# Redesigning a Minibinder for an OsmC Family Protein

The target is an OsmC family protein from an unclassified *Pedobacter*.

Target sequence: MNEKIIATAIADNKGEIYETDIVAGNHFFIADEPEEVGGQDEAPSPIDYLCASLASCKAITLRMYARRKGWNVESIRVEVKLRKTEDPSFVVNSFFCKLEITGNLTDEQRSRMYKIAEACPVEKLLTQPIEIINEKH

Starting minibinder: RRFKNPEDVIDYINRVKRLIMEFFLLEEPSRKQRRRVVREFKEHLLKRLRKHNPKLLTPEFQEEIEELFEEMMEEVDGLDEVYERRRRRRRRRR

The predicted pose of the binder on its target:
């Protein structure tokens, strides 16, 4: 068995407000909630960070690929929306991703870029079985 | 974040310092990375104090904050020795 920790985050909340201090990836930042659910709207919510993670992963993956291939990509824009759908029988959560890529690209190069975006590490992680193990203490 | 008095700010600084130190003991980042985390925290704190608590930022309190972050930076730099001791212990167990 070969186990490897690939990312770590620690979040700490002292109490009275939702604003939460975070250290992750050797960076300090915060999370909060919007005012309508009792937060102070001083930072993105956890769900905002989840969408940002997928959007940034696709943008970075596309830029890395374009640079490796030497393709003339000017801008990369990724929009991610998370939609919750509640049917009588179950609840479904869906990510909708929209990519806008500019540059001097052939149709084949453009088509390849869209396929590469689906291979980003965060999308792979989200679309495969995941265990969440909650340890006591 | 809104603070009532300087003691609340100092308590917050110490709480975040514990969080930062716990992360550094787990991940053992480089000295440059550790210093960056401390700077990011300091910048965050000062930005929030200017926005929400400008009256707390007297010259005397600003100097106290600077001293606390200088002390924190020294403690963070000192983790190099802690990491070296951990490496020595791992070698001796082999």
């Amino acid at each position: 068995m070969n186990e490897k920790i690939i990312a770590t985050a620690i979040a700490d909340n002292k109490g009275e407000i939702y604003e939460t201090d975070i250290v992750a990836g050797n960076h300090f930042f915060i999370a909060d909630e919007p005012e309508e659910v009792g937060g102070q709207d001083e930072a993105p919510s956890p769900i905002d960070y989840l969408c940002a993670s997928l959007a940034s992963c696709k943008a970075i993956t596309l830029r890395m690929y374009a640079r490796r291939k030497g393709w003339n990509v000017e801008s990369i824009r990724v929009e991610v929306k998370l939609r919750k759908t509640e049917d009588p029988s179950f609840v479904v959560n869906s990510f909708f991703c929209k990519l806008e890529i500019t540059g001097n690209l052939t149709d084949e190069q453009r088509s390849r870029m869209y396929k590469i975006a689906e291979a980003c590490p965060v999308e792979k992680l989200l679309t495969q079985p995941i265990e969440i193990i909650n340890e006591k203490h | 974040r809104r603070f009532k008095n300087p003691e609340d700010v100092i308590d917050y600084i110490n709480r975040v310092k514990r969080l930062i130190m716990e992360f550094f003991l787990l991940e053992e980042p480089s000295r440059k990375q550790r210093r960056r985390v401390v700077r990011e925290f300091k910048e965050h704190l000062l930005k929030r104090l200017r926005k929400h608590n400008p009256k707390l930022l007297t010259p005397e309190f600003q100097e106290e904050i600077e001293e606390l972050f200088e002390e924190m930076m020294e403690e963070v730099d000192g983790l190099d020795e802690v990491y070296e001791r951990r490496r020595r212990r791992r070698r001796r167990r082999r």

Every structure and every binding outcome below is a prediction computed from models of the two proteins together, not a laboratory measurement.

## 1. E27V, V37A and R48H

The first candidate makes three changes to the binder. On helix 1, E27 hydrogen-bonds to the target's T8. On helix 2, V37 rests against target residues N26 and H27, while R48 forms salt bridges with the target's E19 and E42. The changes put valine, alanine and histidine in their places.

Together they are predicted to weaken binding, so the starting design remains the current lead. V27 still touches T8 but has no hydrogen bond, A37 makes only slight contact with N26 and F28, and H48 loses both salt bridges. Each change gives something up, probably at some cost, but the trial cannot say which matters most.

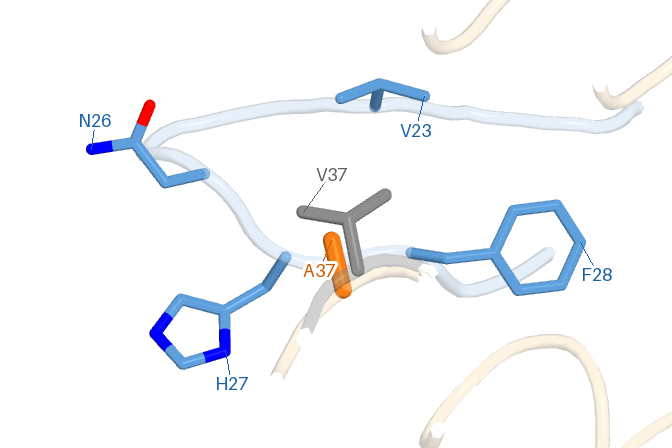
V37A on the binder, with the old side chain in gray, the new one in orange and target residues V23, N26, H27 and F28 in blue. In every panel, a dashed line is a polar contact in that particular model; the description keeps to bonds found in a majority of the models.

## 2. L19F

This candidate changes a single residue. L19, on helix 1, lies against the target's I10, D12, D21 and V23, a patch that is part greasy and part acidic. Phenylalanine is also greasy, but larger.

The swap is predicted to weaken binding, and L19 stays. F19 actually touches more of the target, adding A11 and I22, but nearby F23 loses its contacts with T8 and A24. A likely reading is that the bulkier ring fits here only at its neighbor's expense.

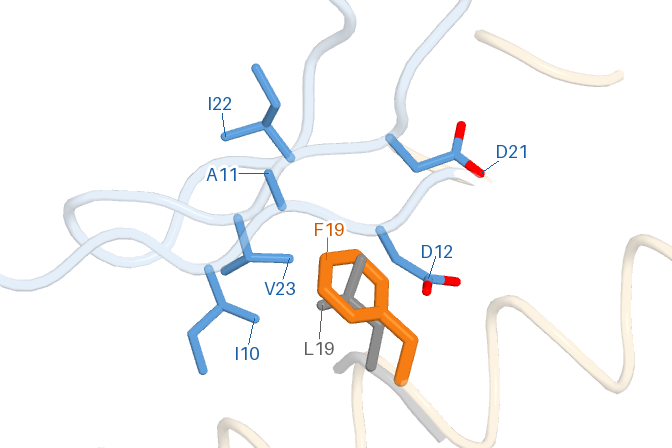
L19F on the binder, beside target residues I10, A11, D12, D21, I22 and V23.

## 3. H44L, R48T and H52K

All three changes fall on helix 2. H44 sits on the target's F28 and I30, R48 bridges to E19 and E42, and H52 hydrogen-bonds to E42. They become leucine, threonine and lysine.

Predicted binding is about the same, so the current lead is kept. L44 covers the same two target residues, T48 reaches nothing steadily, and K52 forms a salt bridge with E42. The new lysine may partly make up for the lost arginine, since it restores a positive charge beside E42.

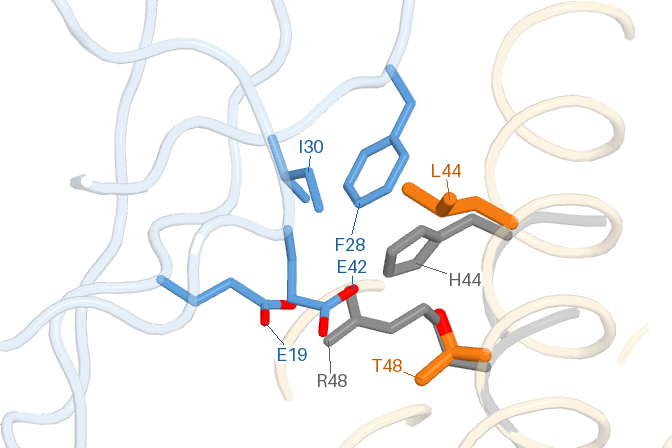
H44L and R48T on the binder, with target residues E19, F28, I30 and E42.

## 4. L19H and E27H

Two helix 1 positions become histidine: L19, set against I10, D12, D21 and V23 of the target, and E27, which hydrogen-bonds to T8.

The pair is predicted to weaken binding severely, and neither change is kept. The model no longer finds a reliable placement for the binder, so there are no new contacts to interpret. Swapping a greasy leucine for a more polar side chain beside I10 and V23 is a plausible part of the problem, though E27H could contribute too.

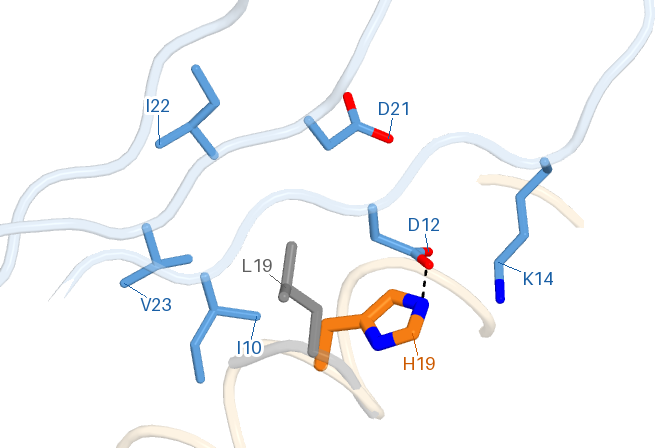
L19H on the binder, near target residues I10, D12, K14, D21, I22 and V23.

## 5. E22K, F23Y and E40D

E22, on helix 1, lies against the target's I10. F23, one position along, is buried among T8, I10, V23, A24 and N26. On helix 2, E40 hydrogen-bonds to H27 and to the backbone of F28. The candidate carries lysine, tyrosine and aspartate instead.

The prediction is essentially level with the current lead, which stays unchanged. K22 still touches I10. Y23 keeps all of phenylalanine's contacts and adds hydrogen bonds to N26 and to the backbone of G25 and N26. D40, one carbon shorter than glutamate, loses its hydrogen bonds. Gains at 23 may be offsetting losses at 40.

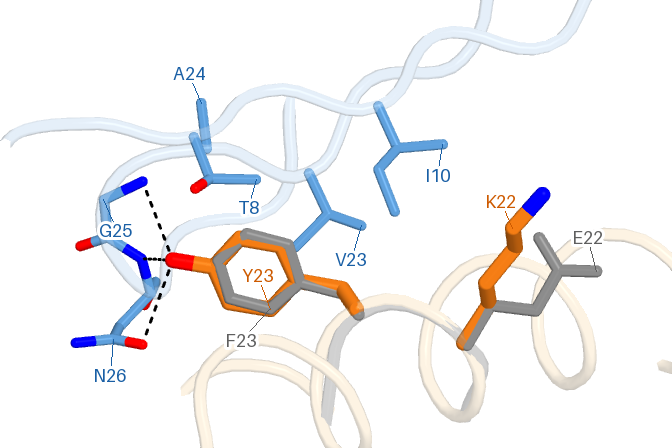
F23Y and E22K on the binder, with target residues T8, I10, V23, A24, G25 and N26.

## 6. L19I

Position 19 is tested alone again, this time with isoleucine, a side chain of the same size and greasiness as leucine but a different shape.

Predicted binding hardly moves, and L19 is retained. I19 touches the same four target residues, I10, D12, D21 and V23. That fits the idea that this spot accepts a medium-sized greasy side chain, whichever way it branches.

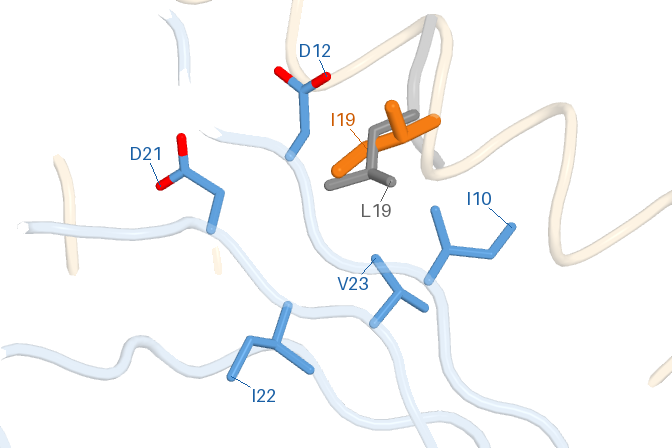
L19I on the binder, against target residues I10, D12, D21, I22 and V23.

## 7. L19F, V37A and K51Y

This candidate combines two changes already seen with a new one. L19 and V37 have the contacts described above, and K51, on helix 2, forms a salt bridge with the target's E42. Phenylalanine, alanine and tyrosine replace them.

The combination is predicted to weaken binding drastically, and the current lead stands. The binder has no dependable placement in the model. L19F alone had a milder predicted cost, so the other changes, or their combination with it, probably add to the damage.

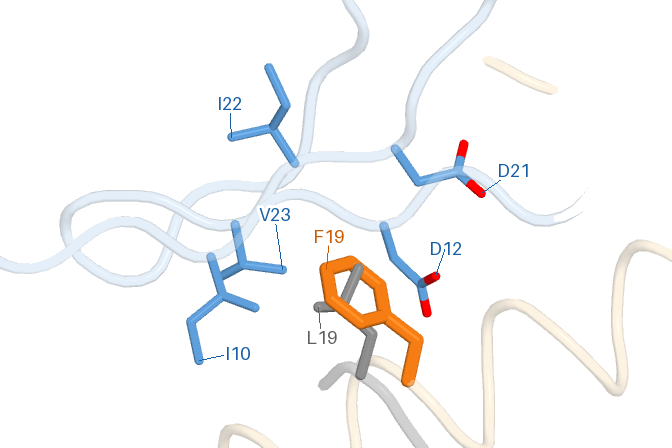
L19F on the binder, with target residues I10, D12, D21, I22 and V23.

## 8. R15D

R15, on helix 1, forms a salt bridge with the target's D12, hydrogen-bonds to the backbone of N13 and lies against K14. Aspartate reverses its charge.

This single change is predicted to strengthen binding, and D15 is carried forward in a new current lead. The old bonds to D12 and N13 disappear, while D15 still touches K14. Elsewhere, the binder's R2 gains a salt bridge with D21. The contact list alone doesn't explain the gain, but a negative charge should suit the lysine better than a positive one.

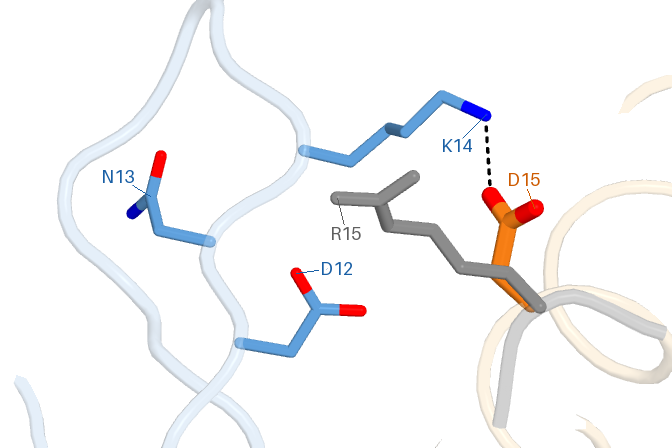
R15D on the binder, beside target residues D12, N13 and K14.

## 9. R1G

In the current lead, R1 in the binder's leading loop only grazes the target's Q40 and E42. Glycine removes its side chain altogether.

Predicted binding is about unchanged, so R1 stays. G1 has no steady contact with the target. With so little contact to lose, the flat result is unsurprising.

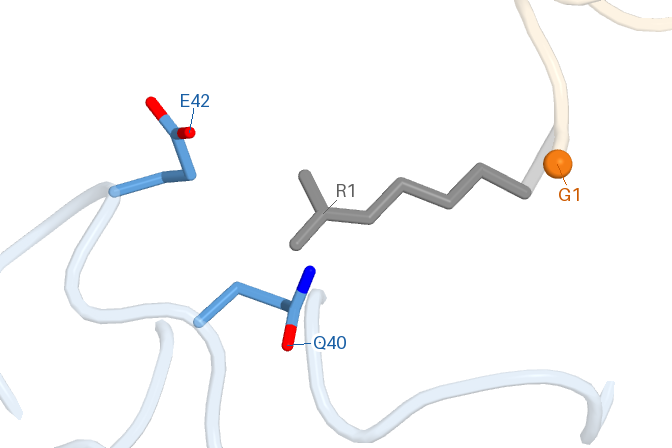
R1G on the binder, near target residues Q40 and E42.

## 10. R2Q and H44L

R2 holds salt bridges with the target's E19 and D21, and H44 sits on F28 and I30. Here the first becomes glutamine and the second leucine.

The pair is predicted to strengthen binding, and both changes join the current lead. Q2 has only a slight contact with Q40, so two salt bridges are gone. L44 covers F28 and I30, R48 now touches I30 as well, and R1's backbone hydrogen-bonds to E19. Leucine is a natural match for the greasy I30 and F28, though the trial doesn't separate its effect from that of Q2.

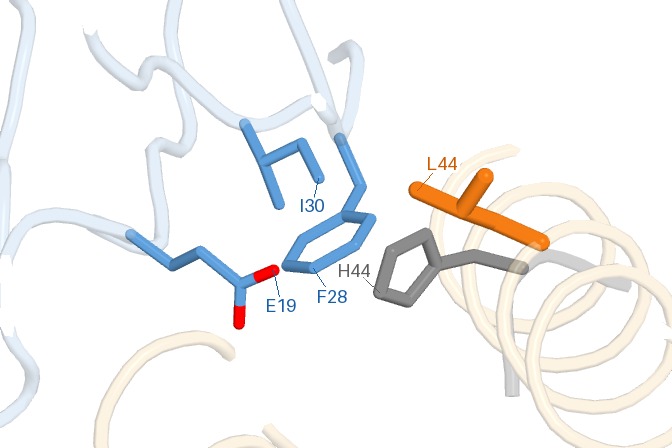
H44L on the binder, with target residues E19, F28 and I30.

## 11. L19R, F23A and L26F

Three helix 1 residues change. L19 and F23 fill the greasy patch around the target's I10 and V23, while L26 only skims T8 and I10. They become arginine, alanine and phenylalanine.

The candidate is predicted to bind far more weakly, and nothing is kept. The model gives no trustworthy placement. Putting a charge at 19 and a very small side chain at 23 probably undermines the greasy contact, but the three changes can't be told apart.

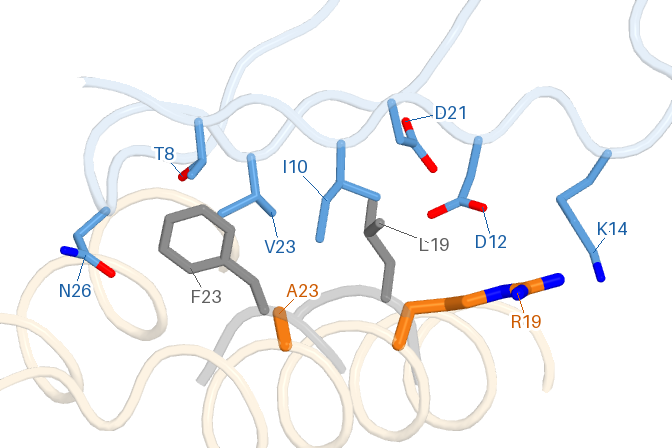
L19R and F23A on the binder, around target residues T8, I10, D12, K14, D21, V23 and N26.

## 12. D15R and R48K

One change restores the starting arginine at 15, where D15 now touches the target's K14. The other replaces R48, which bridges to E19 and E42 and touches I30, with lysine.

Together they are predicted to weaken binding greatly, so D15 and R48 remain. R15 lies against K14 without regaining its old bonds, and K48 keeps only the E19 bridge. Two positive charges now meet at K14, a likely handicap, and the lost contacts at 48 may add to it.

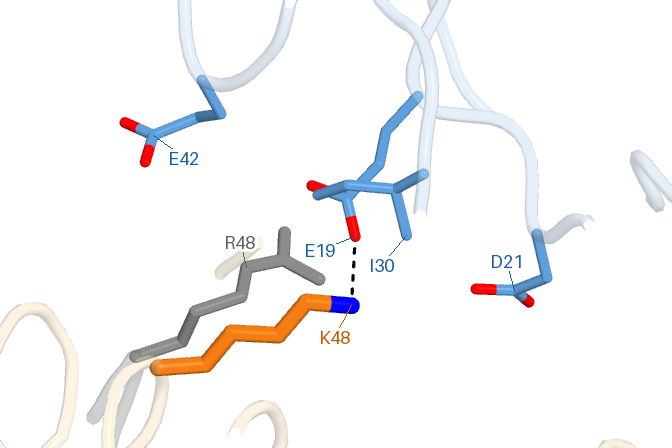
R48K on the binder, with target residues E19, D21, I30 and E42.

## 13. R1I

R1 has a larger role in this lead than it had when glycine was tried. It forms a salt bridge with the target's E16, and its backbone hydrogen-bonds to E19. Isoleucine takes its place.

The change is predicted to weaken binding, and R1 stays. I1 makes only slight contact with I17, both R1 bonds are gone, and R48 no longer touches I30. An uncharged side chain cannot replace the salt bridge with E16, which probably accounts for some of the loss.

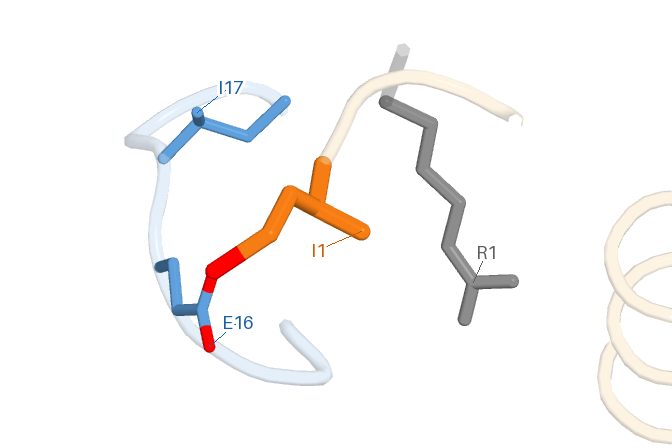
R1I, with the old binder laid onto the new model, near target residues E16 and I17.

## 14. F23N and K51E

F23 is still surrounded by T8, I10, V23, A24 and N26 of the target, and K51 still bridges to E42. Asparagine and glutamate replace them.

This candidate is predicted to bind much more weakly, and the current lead holds. N23 hydrogen-bonds to N26 but otherwise touches only the target's V23. E51 places a negative charge close to E42, which is also negative. Lost greasy contact and charge repulsion are both likely contributors.

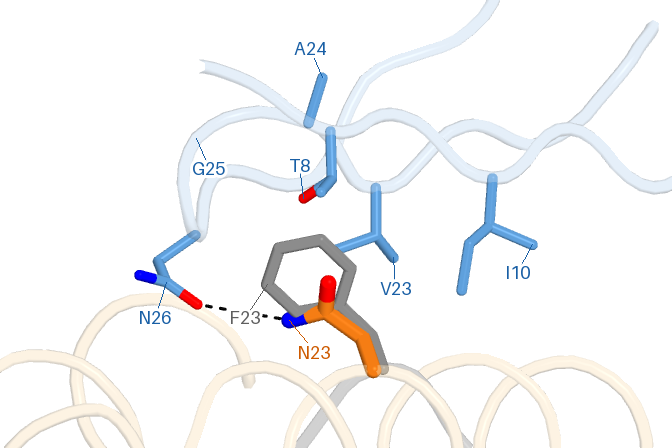
F23N on the binder, amid target residues T8, I10, V23, A24, G25 and N26.

## 15. H52K

H52 hydrogen-bonds to the target's E42 and lies against it. Lysine was tried here earlier in a group; now it is alone.

Predicted binding is about the same, and H52 is kept. K52 trades the hydrogen bond for a salt bridge with the same glutamate. Both side chains can pair with an acid, which fits the even result.

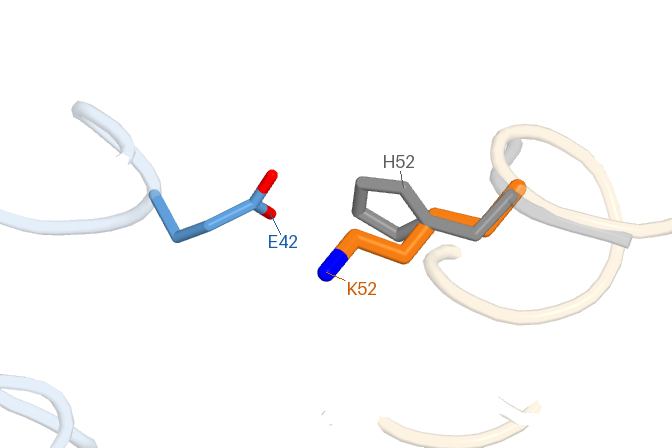
H52K on the binder, beside target residue E42.

## 16. Q2R, F23Y and K51Y

Q2 barely reaches the target's Q40, F23 fills the patch from T8 to N26, and K51 bridges to E42. The changes bring back arginine at 2 and place tyrosine at both 23 and 51.

The set is predicted to strengthen binding, and all three changes enter the current lead. R2 regains its salt bridges with E19 and D21. Y23 keeps most of the ring's contacts and hydrogen-bonds to N26 and to the backbone of G25 and N26. Y51 finds no steady partner, and R1's backbone bond to E19 is lost. The new bonds at 2 and 23 plausibly outweigh these losses, though the trial doesn't divide the credit.

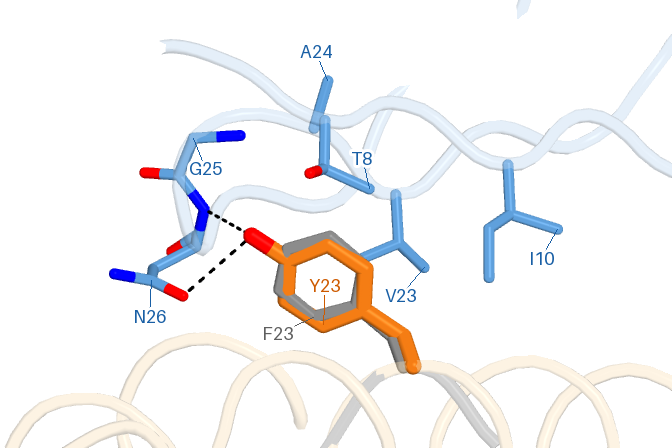
F23Y on the binder, with target residues T8, I10, V23, A24, G25 and N26.

## 17. Y12F, E22N and Y23F

Y12 hydrogen-bonds to the target's D21, E22 lightly touches I10, and Y23 has the contacts just described. Phenylalanine, asparagine and phenylalanine replace them.

The candidate is predicted to weaken binding drastically, and none of its changes is adopted. The model loses a reliable placement for the binder. Both tyrosines give up the hydroxyl group that phenylalanine lacks. Yet F23 served in earlier leads, so its return alone is unlikely to explain so large a drop.

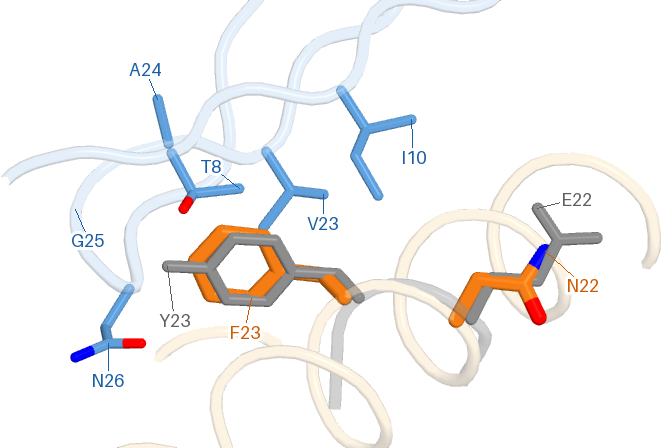
Y23F and E22N, with the variant laid onto the earlier design's model, near target residues T8, I10, V23, A24, G25 and N26.

## The final design

The best design overall is the lead from trial 16. It differs from the start by R15D, F23Y, H44L and K51Y, and is predicted to bind far more strongly.

Final minibinder: RRFKNPEDVIDYINDVKRLIMEYFLLEEPSRKQRRRVVREFKELLLKRLRYHNPKLLTPEFQEEIEELFEEMMEEVDGLDEVYERRRRRRRRRR

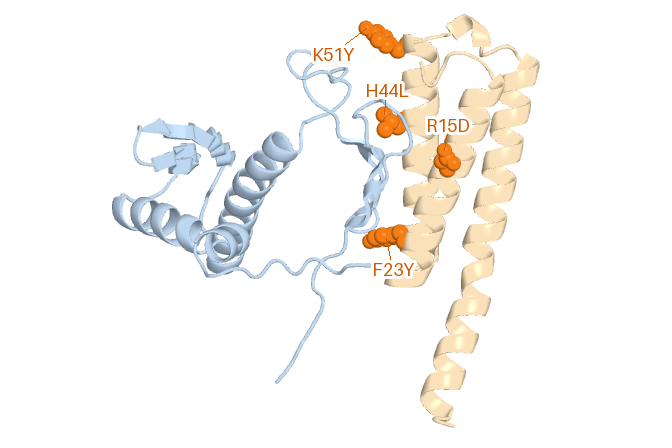
The whole final complex, with the target in pale blue, the binder in pale orange and the side chains that differ from the start as orange spheres.

## What this target wants from a binder

The predictions favor a greasy core on helix 1. Position 19 wants leucine or isoleucine against the target's I10 and V23; phenylalanine is predicted to cost binding, and histidine and arginine appear only in failed combinations. Position 23 wants an aromatic ring. Tyrosine can add hydrogen bonds around G25 and N26, while alanine and asparagine both belong to candidates that fared badly.

On helix 2, leucine at 44 suits F28 and I30, though it was never tested alone. Valine at 37 looks worth keeping, since alanine appears only in weaker combinations.

Charge should answer charge. Aspartate at 15, beside K14, has the clearest support. Near E42, histidine and lysine serve equally well at 52, and arginine at 48 seems the safest choice, although threonine was tolerated alongside H52K. Glutamate at 51 is best avoided, while tyrosine there appears in both a strong and a failed combination. In the leading loop, arginine at 1 matters only when it reaches the target, and position 2 has no settled preference.